# Mutating a nanobody against a bacterial DUF1904 protein

The target is a bacterial DUF1904 domain-containing protein, possibly just one domain of it: MPQIKVRGVEIDTICKLSGPLINELAELTGSSQDDFTLELLNSAFIANGGVVPGYPFVEVAWFDRGQEAQDHAAKIITRLIHEAGYPSVDIMFTILDKSRYYENGEHY

The binder is a 114-residue nanobody, which starts as: QVQLVESGGGLVQAEGSLRLSCLVSGDVDDWYSAGWYRQAPGKQREFVARIMYDGTTSYADSVRGRFTISKDNSKKTLYLQMGSLQPEDTAVYYCRLLADGPYWGQGTQVTVSS

This is the structural model for those sequences.
Amino acid sequence: MPQIKVRGVEIDTICKLSGPLINELAELTGSSQDDFTLELLNSAFIANGGVVPGYPFVEVAWFDRGQEAQDHAAKIITRLIHEAGYPSVDIMFTILDKSRYYENGEHY
Amino acid sequence: QVQLVESGGGLVQAEGSLRLSCLVSGDVDDWYSAGWYRQAPGKQREFVARIMYDGTTSYADSVRGRFTISKDNSKKTLYLQMGSLQPEDTAVYYCRLLADGPYWGQGTQVTVSS
Repeated sequence: MPQIKVRGVEIDTICKLSGPLINELAELTGSSQDDFTLELLNSAFIANGGVVPGYPFVEVAWFDRGQEAQDHAAKIITRLIHEAGYPSVDIMFTILDKSRYYENGEHY
Repeated sequence: QVQLVESGGGLVQAEGSLRLSCLVSGDVDDWYSAGWYRQAPGKQREFVARIMYDGTTSYADSVRGRFTISKDNSKKTLYLQMGSLQPEDTAVYYCRLLADGPYWGQGTQVTVSS
């Protein structure tokens, strides 16, 4: 059920990245690749009243796996984004509460 | 620069045992997964076993109970102890390390005769 949302990356690039990204994250977490959701969010970045260039910004929402796993995940994402030609990336993790996450009416 | 060198393959009779070794050379920071894969002629490479940075192990169903993965950090060596070998275990066995990227060894042949 890890949820990955990406802004500031071109669609063709994230499509090419999706295989290696999900494969390495699934291995890291001991999860099935089918447990992951990867979305590209179309967004406009705004500053000083105008549209400005965006940058890669990645949100990962998941159940807490500890700091070491989180650090490894951040490094995997950063490496793949850098290899795709983006010199900068910011990553934010949101730790989900199992009792507040529902699938088909049942929480974890 | 990270390099992986496998050894310990060979010819063995059915029900026999082998121990594969994978020597990791170079600076290996931030590895999180180490494992063994195999490829039989005409087939796709398949997962065999892995050990994670936290010591957690996983095995393919076809080898569970017969194979044991382990590591010796002082020797920078990954091991695969293979027991109760069958002809269908015949393959080239590859060591893999995930760290600042994926690294693969060149493979070692295991041949199990009936």

The site is mostly helical. One stretch of the target contributes Asn23, Glu24, Glu27, Leu28 and Thr29, followed by Gly30 in a loop. Another contributes Glu68, Ala69, His72, Lys75, Ile76, Arg79 and Glu83.

The structures are all modelled, so every effect on binding is a prediction and none is a measurement. Residues are numbered sequentially along each chain, without an antibody numbering scheme, and all mutations are in the nanobody. Each mutant is built on and compared with the reference, the best design up to that point. The first reference is the starting nanobody, which the model cannot place reliably on the target.

## Glutamate in place of Asp30

This mutant is less likely to bind than the start, by the model, and is set aside. The CDR1 side chain keeps its charge and gains one methylene. Neither version docks convincingly, so there are no contacts to explain the difference.

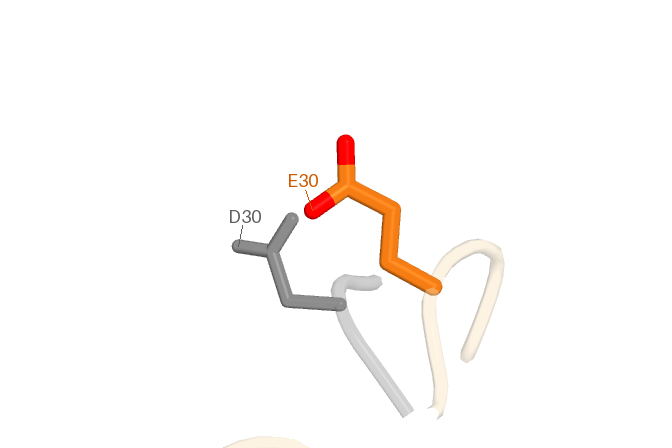
Glutamate in place of Asp30, with the old binder laid onto the new pose and no target residue near enough to draw; close-ups show old side chains in gray, new ones in orange and target residues in blue. Only one of the repeated predictions is pictured each time, with dashes for its possible hydrogen bonds; the text goes by what most predictions agree on, which may be fewer bonds.

## Alanine in place of Ser33, phenylalanine in place of Tyr53

The pair scores below the reference and is dropped. Each mutation removes a hydroxyl, one from CDR1 and one from CDR2. The binding mode stays unresolved, and we cannot tell which change is responsible.

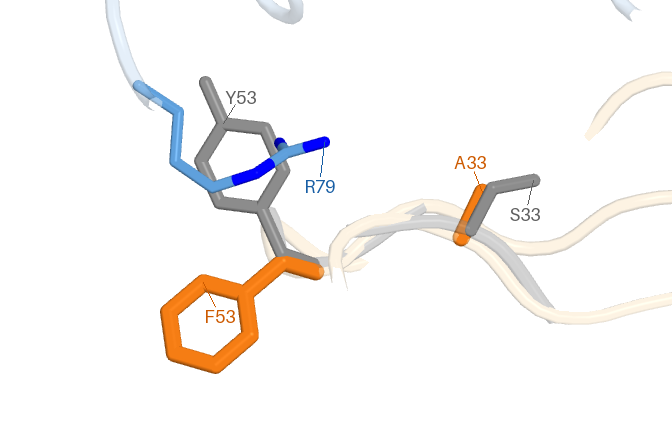
Ala33 and Phe53 with target Arg79, the old binder laid onto the new pose.

## Phenylalanine in place of Tyr32, isoleucine in place of Met52, asparagine in place of Ser58

This mutant is expected to be a stronger binder and becomes the reference. A defined complex now appears, with Phe32 of CDR1 resting against the target's Leu28, His72 and Ile76. In CDR2, Ile52 only grazes target Glu27 and Leu28, while Asn58 makes no consistent contact.

A plain aromatic ring suits this largely nonpolar patch, which bridges the two helical stretches and may have little to offer a buried tyrosine hydroxyl. That makes Phe32 a plausible contributor, but the three mutations arrive together and share the credit.

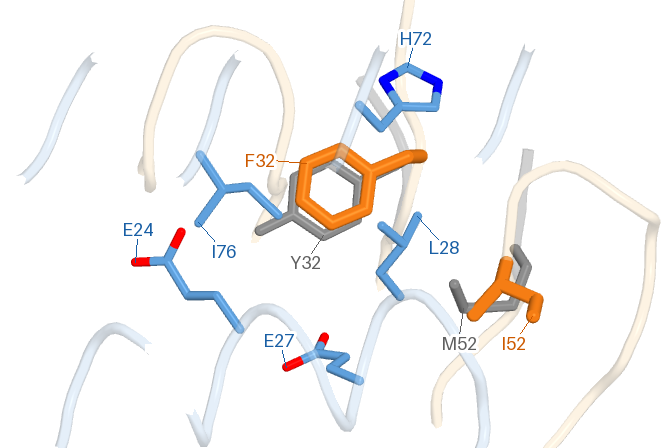
Phe32 and Ile52 with target Glu24, Glu27, Leu28, His72 and Ile76.

## Tryptophan in place of Phe32, histidine in place of Tyr53, tyrosine in place of Leu98

Together these are expected to reduce affinity sharply, and the reference stands. All three positions are in the interface: besides Phe32 on its patch, Tyr53 lies against the target's Leu28, Glu68 and Ala69, and Leu98 of CDR3 against its Glu24 and Glu27. The mutant has no reliable placement. Two larger side chains and a smaller, more polar ring may simply spoil the fit.

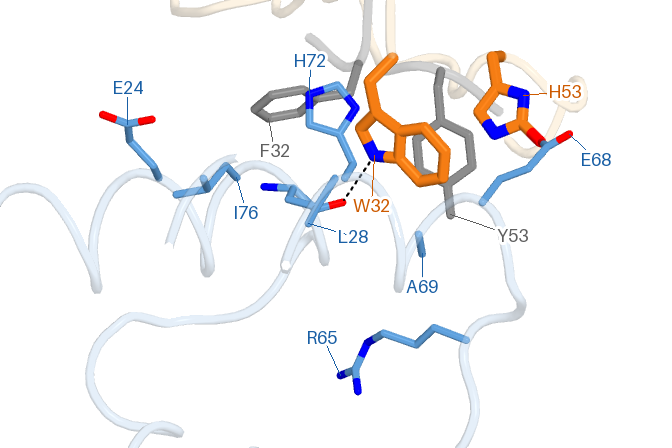
Trp32 and His53 among target residues including Leu28, Glu68, Ala69, His72 and Ile76.

## Tyrosine in place of Arg50

By the model, this mutant is far less likely to bind, and it is discarded. Arg50 in CDR2 lies against the target's Glu27 and forms a salt bridge with it. Tyrosine replaces that flexible, charged side chain with a stiff, neutral one, and the model loses track of the complex. Losing the ion pair is one likely cause.

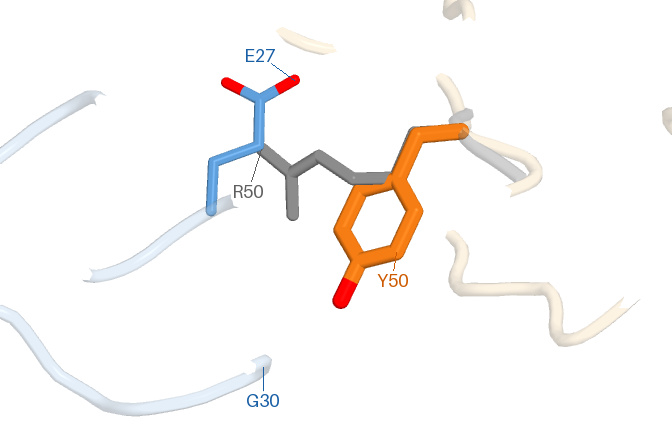
Tyrosine in place of Arg50 near target Glu27 and Gly30, the mutant laid onto the earlier pose.

## Tyrosine in place of Ser33, methionine in place of Leu98

This combination is expected to be a weaker binder and is not kept. In the reference, Ser33 sits against the target's Glu27 and hydrogen-bonds to it, with Leu98 touching the same glutamate. Docking becomes uncertain in the mutant. A tyrosine may be too large for the serine's space, though the methionine could also contribute.

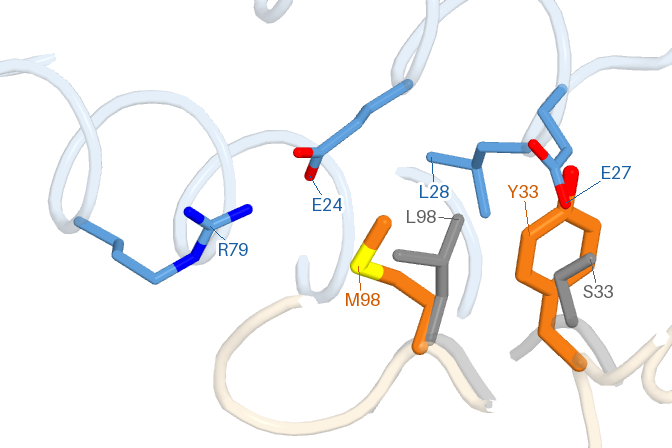
Tyr33 and Met98 near target Glu24, Glu27, Leu28 and Arg79, the mutant laid onto the earlier pose.

## Serine in place of Tyr53, threonine in place of Gly101

The mutant scores far below the reference, so neither mutation is retained. Serine gives up the ring that covers the target's Leu28, Glu68 and Ala69. Threonine adds a branched side chain to CDR3, where Gly101 just brushes target Arg79. No dependable complex remains, perhaps through lost packing, a more constrained loop, or both.

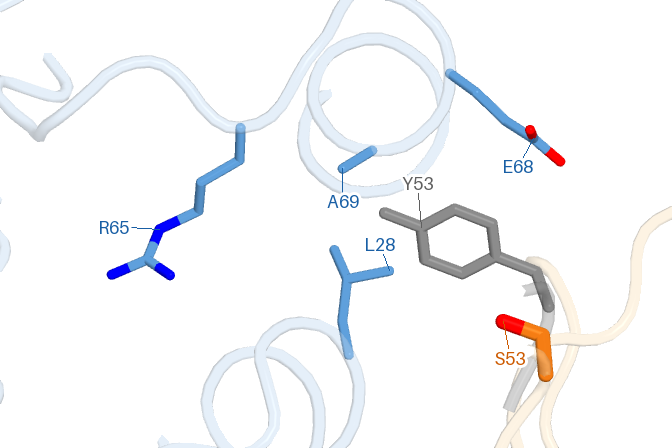
Serine in place of Tyr53, with target Leu28, Arg65, Glu68 and Ala69.

## Lysine in place of Arg50

Lysine is expected to reduce affinity greatly, and Arg50 stays. The positive charge is conserved, yet the model can no longer position the nanobody, just as with tyrosine. Charge alone therefore seems insufficient. Arginine's longer reach and flat guanidinium, with its several hydrogen-bond donors, may be needed to engage the target's Glu27 or to organize the nanobody's own binding face.

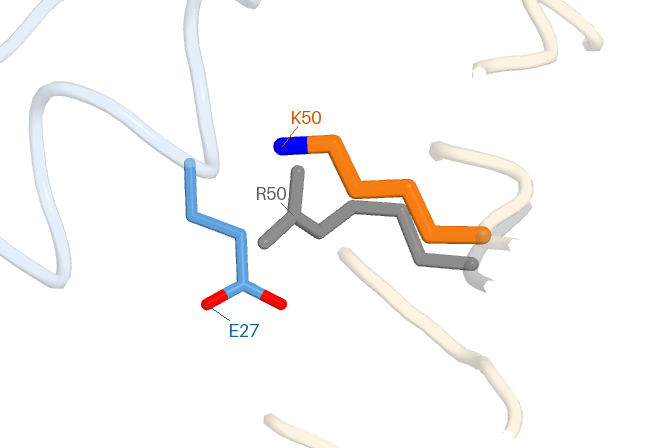
Lysine in place of Arg50, beside target Glu27.

## Phenylalanine in place of Tyr53, glutamate in place of Asp100

This mutant is more likely to bind, by the model, and takes over as the reference. Phe53 keeps the tyrosine's contacts with the target's Leu28, Glu68 and Ala69 and adds His72. In CDR3, Asp100 only skims target Arg79, whereas Glu100 makes a backbone hydrogen bond with it. Elsewhere, Phe32 now reaches target Lys75, and the nanobody's Arg96 settles against target Glu27.

The interface seems to close up more snugly, though the two mutations cannot be separated. Phe53 was also part of an earlier pair that lost, so its value may depend on the residues around it.

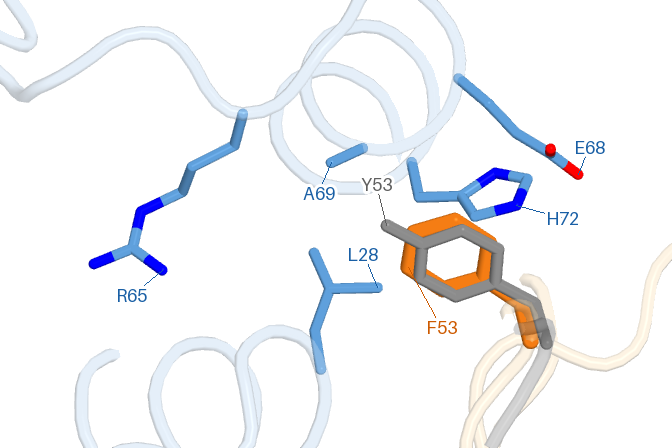
Phenylalanine in place of Tyr53, with target Leu28, Arg65, Glu68, Ala69 and His72.

## Leucine in place of Thr57

The mutant scores about level with the reference, which is retained. Neither side chain at this CDR2 position makes lasting contact with the target, so the added hydrophobic surface presumably has nothing to cover.

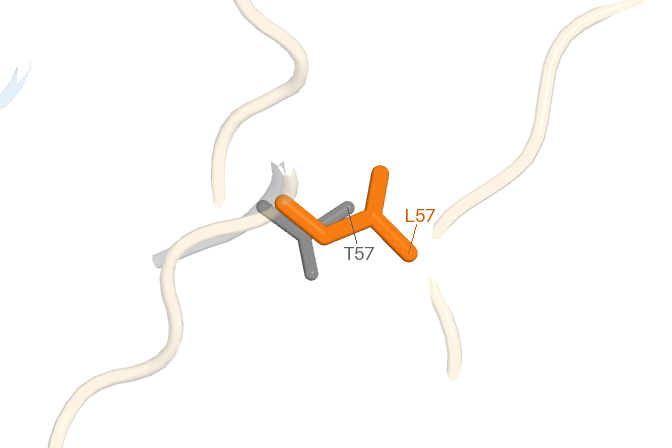
Leucine in place of Thr57, with no target residue close enough to draw.

## Asparagine in place of Gly101

This single mutation is expected to enhance affinity greatly, and the mutant becomes the reference. Asn101 keeps the glycine's light touch on the target's Arg79 and extends it to Glu83. Meanwhile, Leu98 gains contact with target Leu28, and Ser33 loses its hydrogen bond to target Glu27.

An amide is compatible with both charged neighbours, but such faint contacts hardly explain so large a gain. Asparagine may also favor a CDR3 shape that seats Leu98 better.

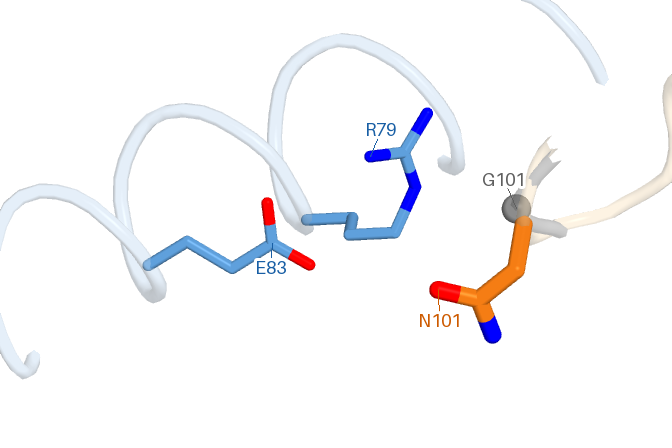
Asparagine in place of Gly101, with target Arg79 and Glu83.

## Lysine in place of Phe32

With lysine here, the nanobody is expected to be a much weaker binder, so Phe32 stays. The complex persists, and Lys32 still touches the target's Leu28, His72 and Ile76, though no longer Lys75. The nanobody's Asp30 leaves target His72 and forms a salt bridge with that Lys75.

The new ion pair does not make up the loss. A thin, charged chain probably fills the nonpolar patch less well than a phenyl ring, and it brings positive charge close to a target lysine.

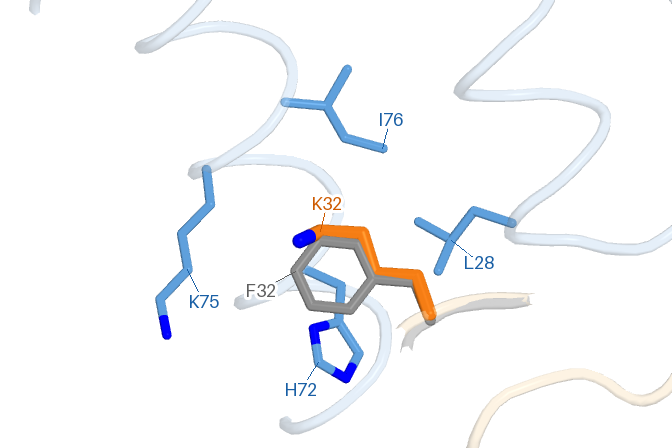
Lysine in place of Phe32, with target Leu28, His72, Lys75 and Ile76.

## Tryptophan in place of Phe32, glutamine in place of Asn58, methionine in place of Leu98

This triple mutant scores well below the reference, by a wide margin, and is rejected. Trp32 and Met98 touch the same target residues as their predecessors. Where Asn58 only grazes target Gly30, Gln58 rests against it and hydrogen-bonds to its backbone. Ser33 also regains its bond to target Glu27.

However, the nanobody's Asp30 loses target His72 and ends up near the like charge of target Glu68. That repulsion, or a strained fit of the larger ring, could outweigh the new bonds, but the contacts do not settle the cause.

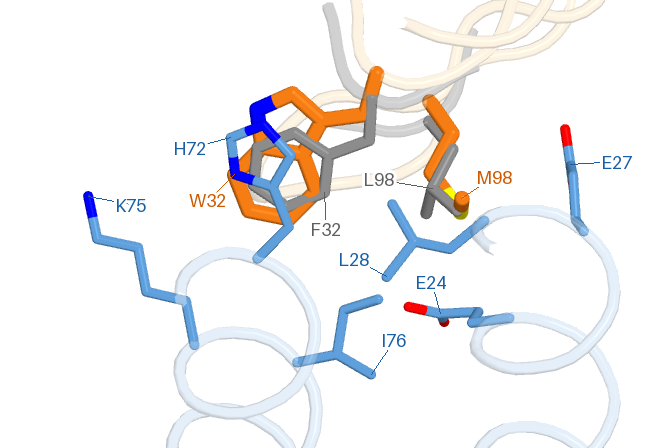
Trp32 and Met98 with target Glu24, Glu27, Leu28, His72, Lys75 and Ile76.

## Serine in place of Asp30, valine in place of Ile52, serine in place of Glu100

These mutations are expected to reduce affinity and are not carried forward. Ser30 only brushes the target's His72, which Asp30 sits firmly against. Val52 loses a slight contact with target Thr29, and Leu98 slips off target Leu28. Ser100 keeps the backbone hydrogen bond with target Arg79, so that bond does not require glutamate. Three shorter side chains seem to leave a looser interface.

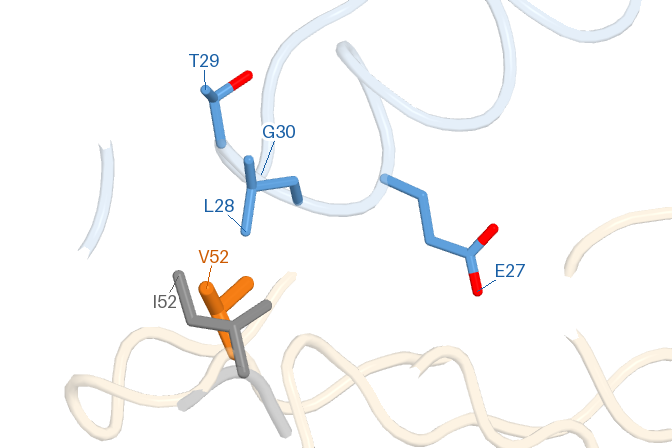
Valine in place of Ile52, with target Glu27, Leu28, Thr29 and Gly30.

## Isoleucine in place of Phe53, methionine in place of Leu98

The model makes this mutant much less likely to bind, and the reference holds. Both original residues lean on the target's Leu28, with Phe53 also spanning its Glu68, Ala69 and His72. The replacements are still hydrophobic, yet no trustworthy complex emerges. Shape may be the issue, since a branched isoleucine cannot reproduce a flat ring.

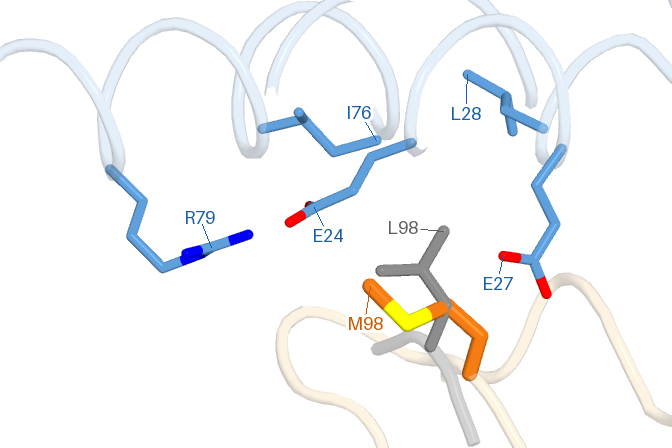
Methionine in place of Leu98, with target Glu24, Glu27, Leu28, Ile76 and Arg79.

## Serine in place of Arg50, tyrosine in place of Ile52, proline in place of Asn101

The result is expected to be a far weaker binder and is set aside. In this reference all three positions touch the target only lightly: Arg50 at Glu27 and Gly30, Ile52 from Glu27 through Gly30, and Asn101 at Arg79 and Glu83. Even so, the mutant has no settled orientation. Lost charge, added bulk or a proline-constrained CDR3 could each be responsible.

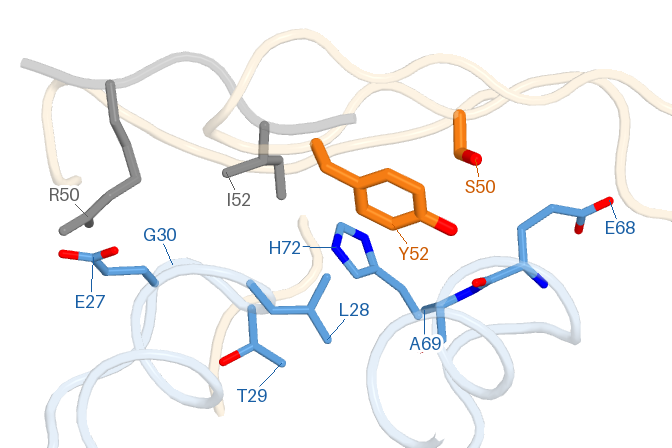
Ser50 and Tyr52 with target residues including Glu27, Leu28, Thr29 and Gly30.

## Valine in place of Phe32, glycine in place of Ile52

A steep drop in affinity is expected from this pair, and it is not adopted. Valine is probably too short to span the target's Leu28, His72, Lys75 and Ile76 as Phe32 does. Glycine removes the side chain that skirts target Glu27 through Gly30. With both positions trimmed, the model finds no convincing complex.

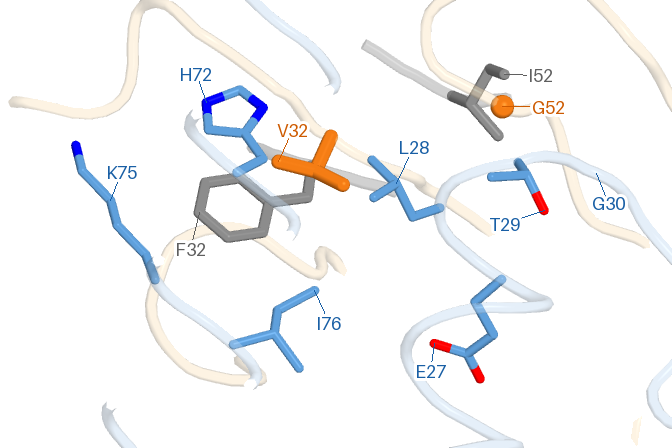
Val32 and Gly52 with target residues including Glu27, Leu28, His72, Lys75 and Ile76.

## Tyrosine in place of Phe32, isoleucine in place of Ser33, methionine in place of Leu98

This mutant scores far below the reference, which stays in place. It restores the starting hydroxyl at the ring that faces the target's Leu28 and Ile76, and changes two side chains that lie against target Glu27. Like the start, it cannot be docked reliably. That fits a preference for phenylalanine at 32, although the other two mutations prevent a clean test.

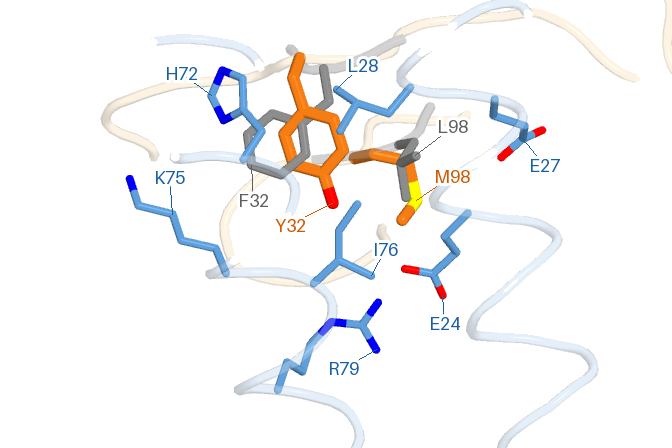
Tyr32 and Met98 with target residues including Glu24, Glu27, Leu28, His72 and Ile76.

## The resulting design and what the target favors

The best design overall is the reference established by asparagine in place of Gly101: QVQLVESGGGLVQAEGSLRLSCLVSGDVDDWFSAGWYRQAPGKQREFVARIIFDGTTNYADSVRGRFTISKDNSKKTLYLQMGSLQPEDTAVYYCRLLAENPYWGQGTQVTVSS

It carries Phe32, Ile52, Phe53, Asn58, Glu100 and Asn101. It is expected to be a much stronger binder than the start, and its interface is modelled with confidence.

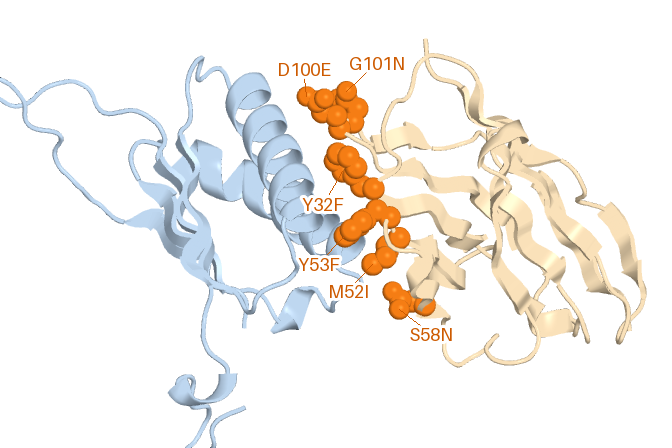
The final complex, with the target in pale blue, the nanobody in pale orange and side chains that differ from the start as orange spheres.

The predictions favor a hydrophobic centre built around the target's Leu28. The nanobody's Phe32 covers it along with target His72, Lys75 and Ile76, and Phe53 along with target Glu68, Ala69 and His72. Leu98 joins them while lying against target Glu24 and Glu27. Every mutant with methionine at 98 scores lower, though it is never tested alone.

Around that centre, the target's Glu27 is met by a small Ser33 and by Arg96, which makes the salt bridge in the final model. Arg50 is worth keeping despite its light final contact, since even lysine fares badly in an earlier reference. At the rim, the predictions favor Asp30 against target His72, a backbone hydrogen bond between position 100 and target Arg79, and asparagine over glycine at 101.

They argue against positive charge at 32 and, less directly, against resizing the rings at 32 and 53 or adding bulk at 33. Leucine at 57, away from the target, brings no predicted gain, and extra hydrogen bonds or salt bridges do not rescue mutants that alter the central packing.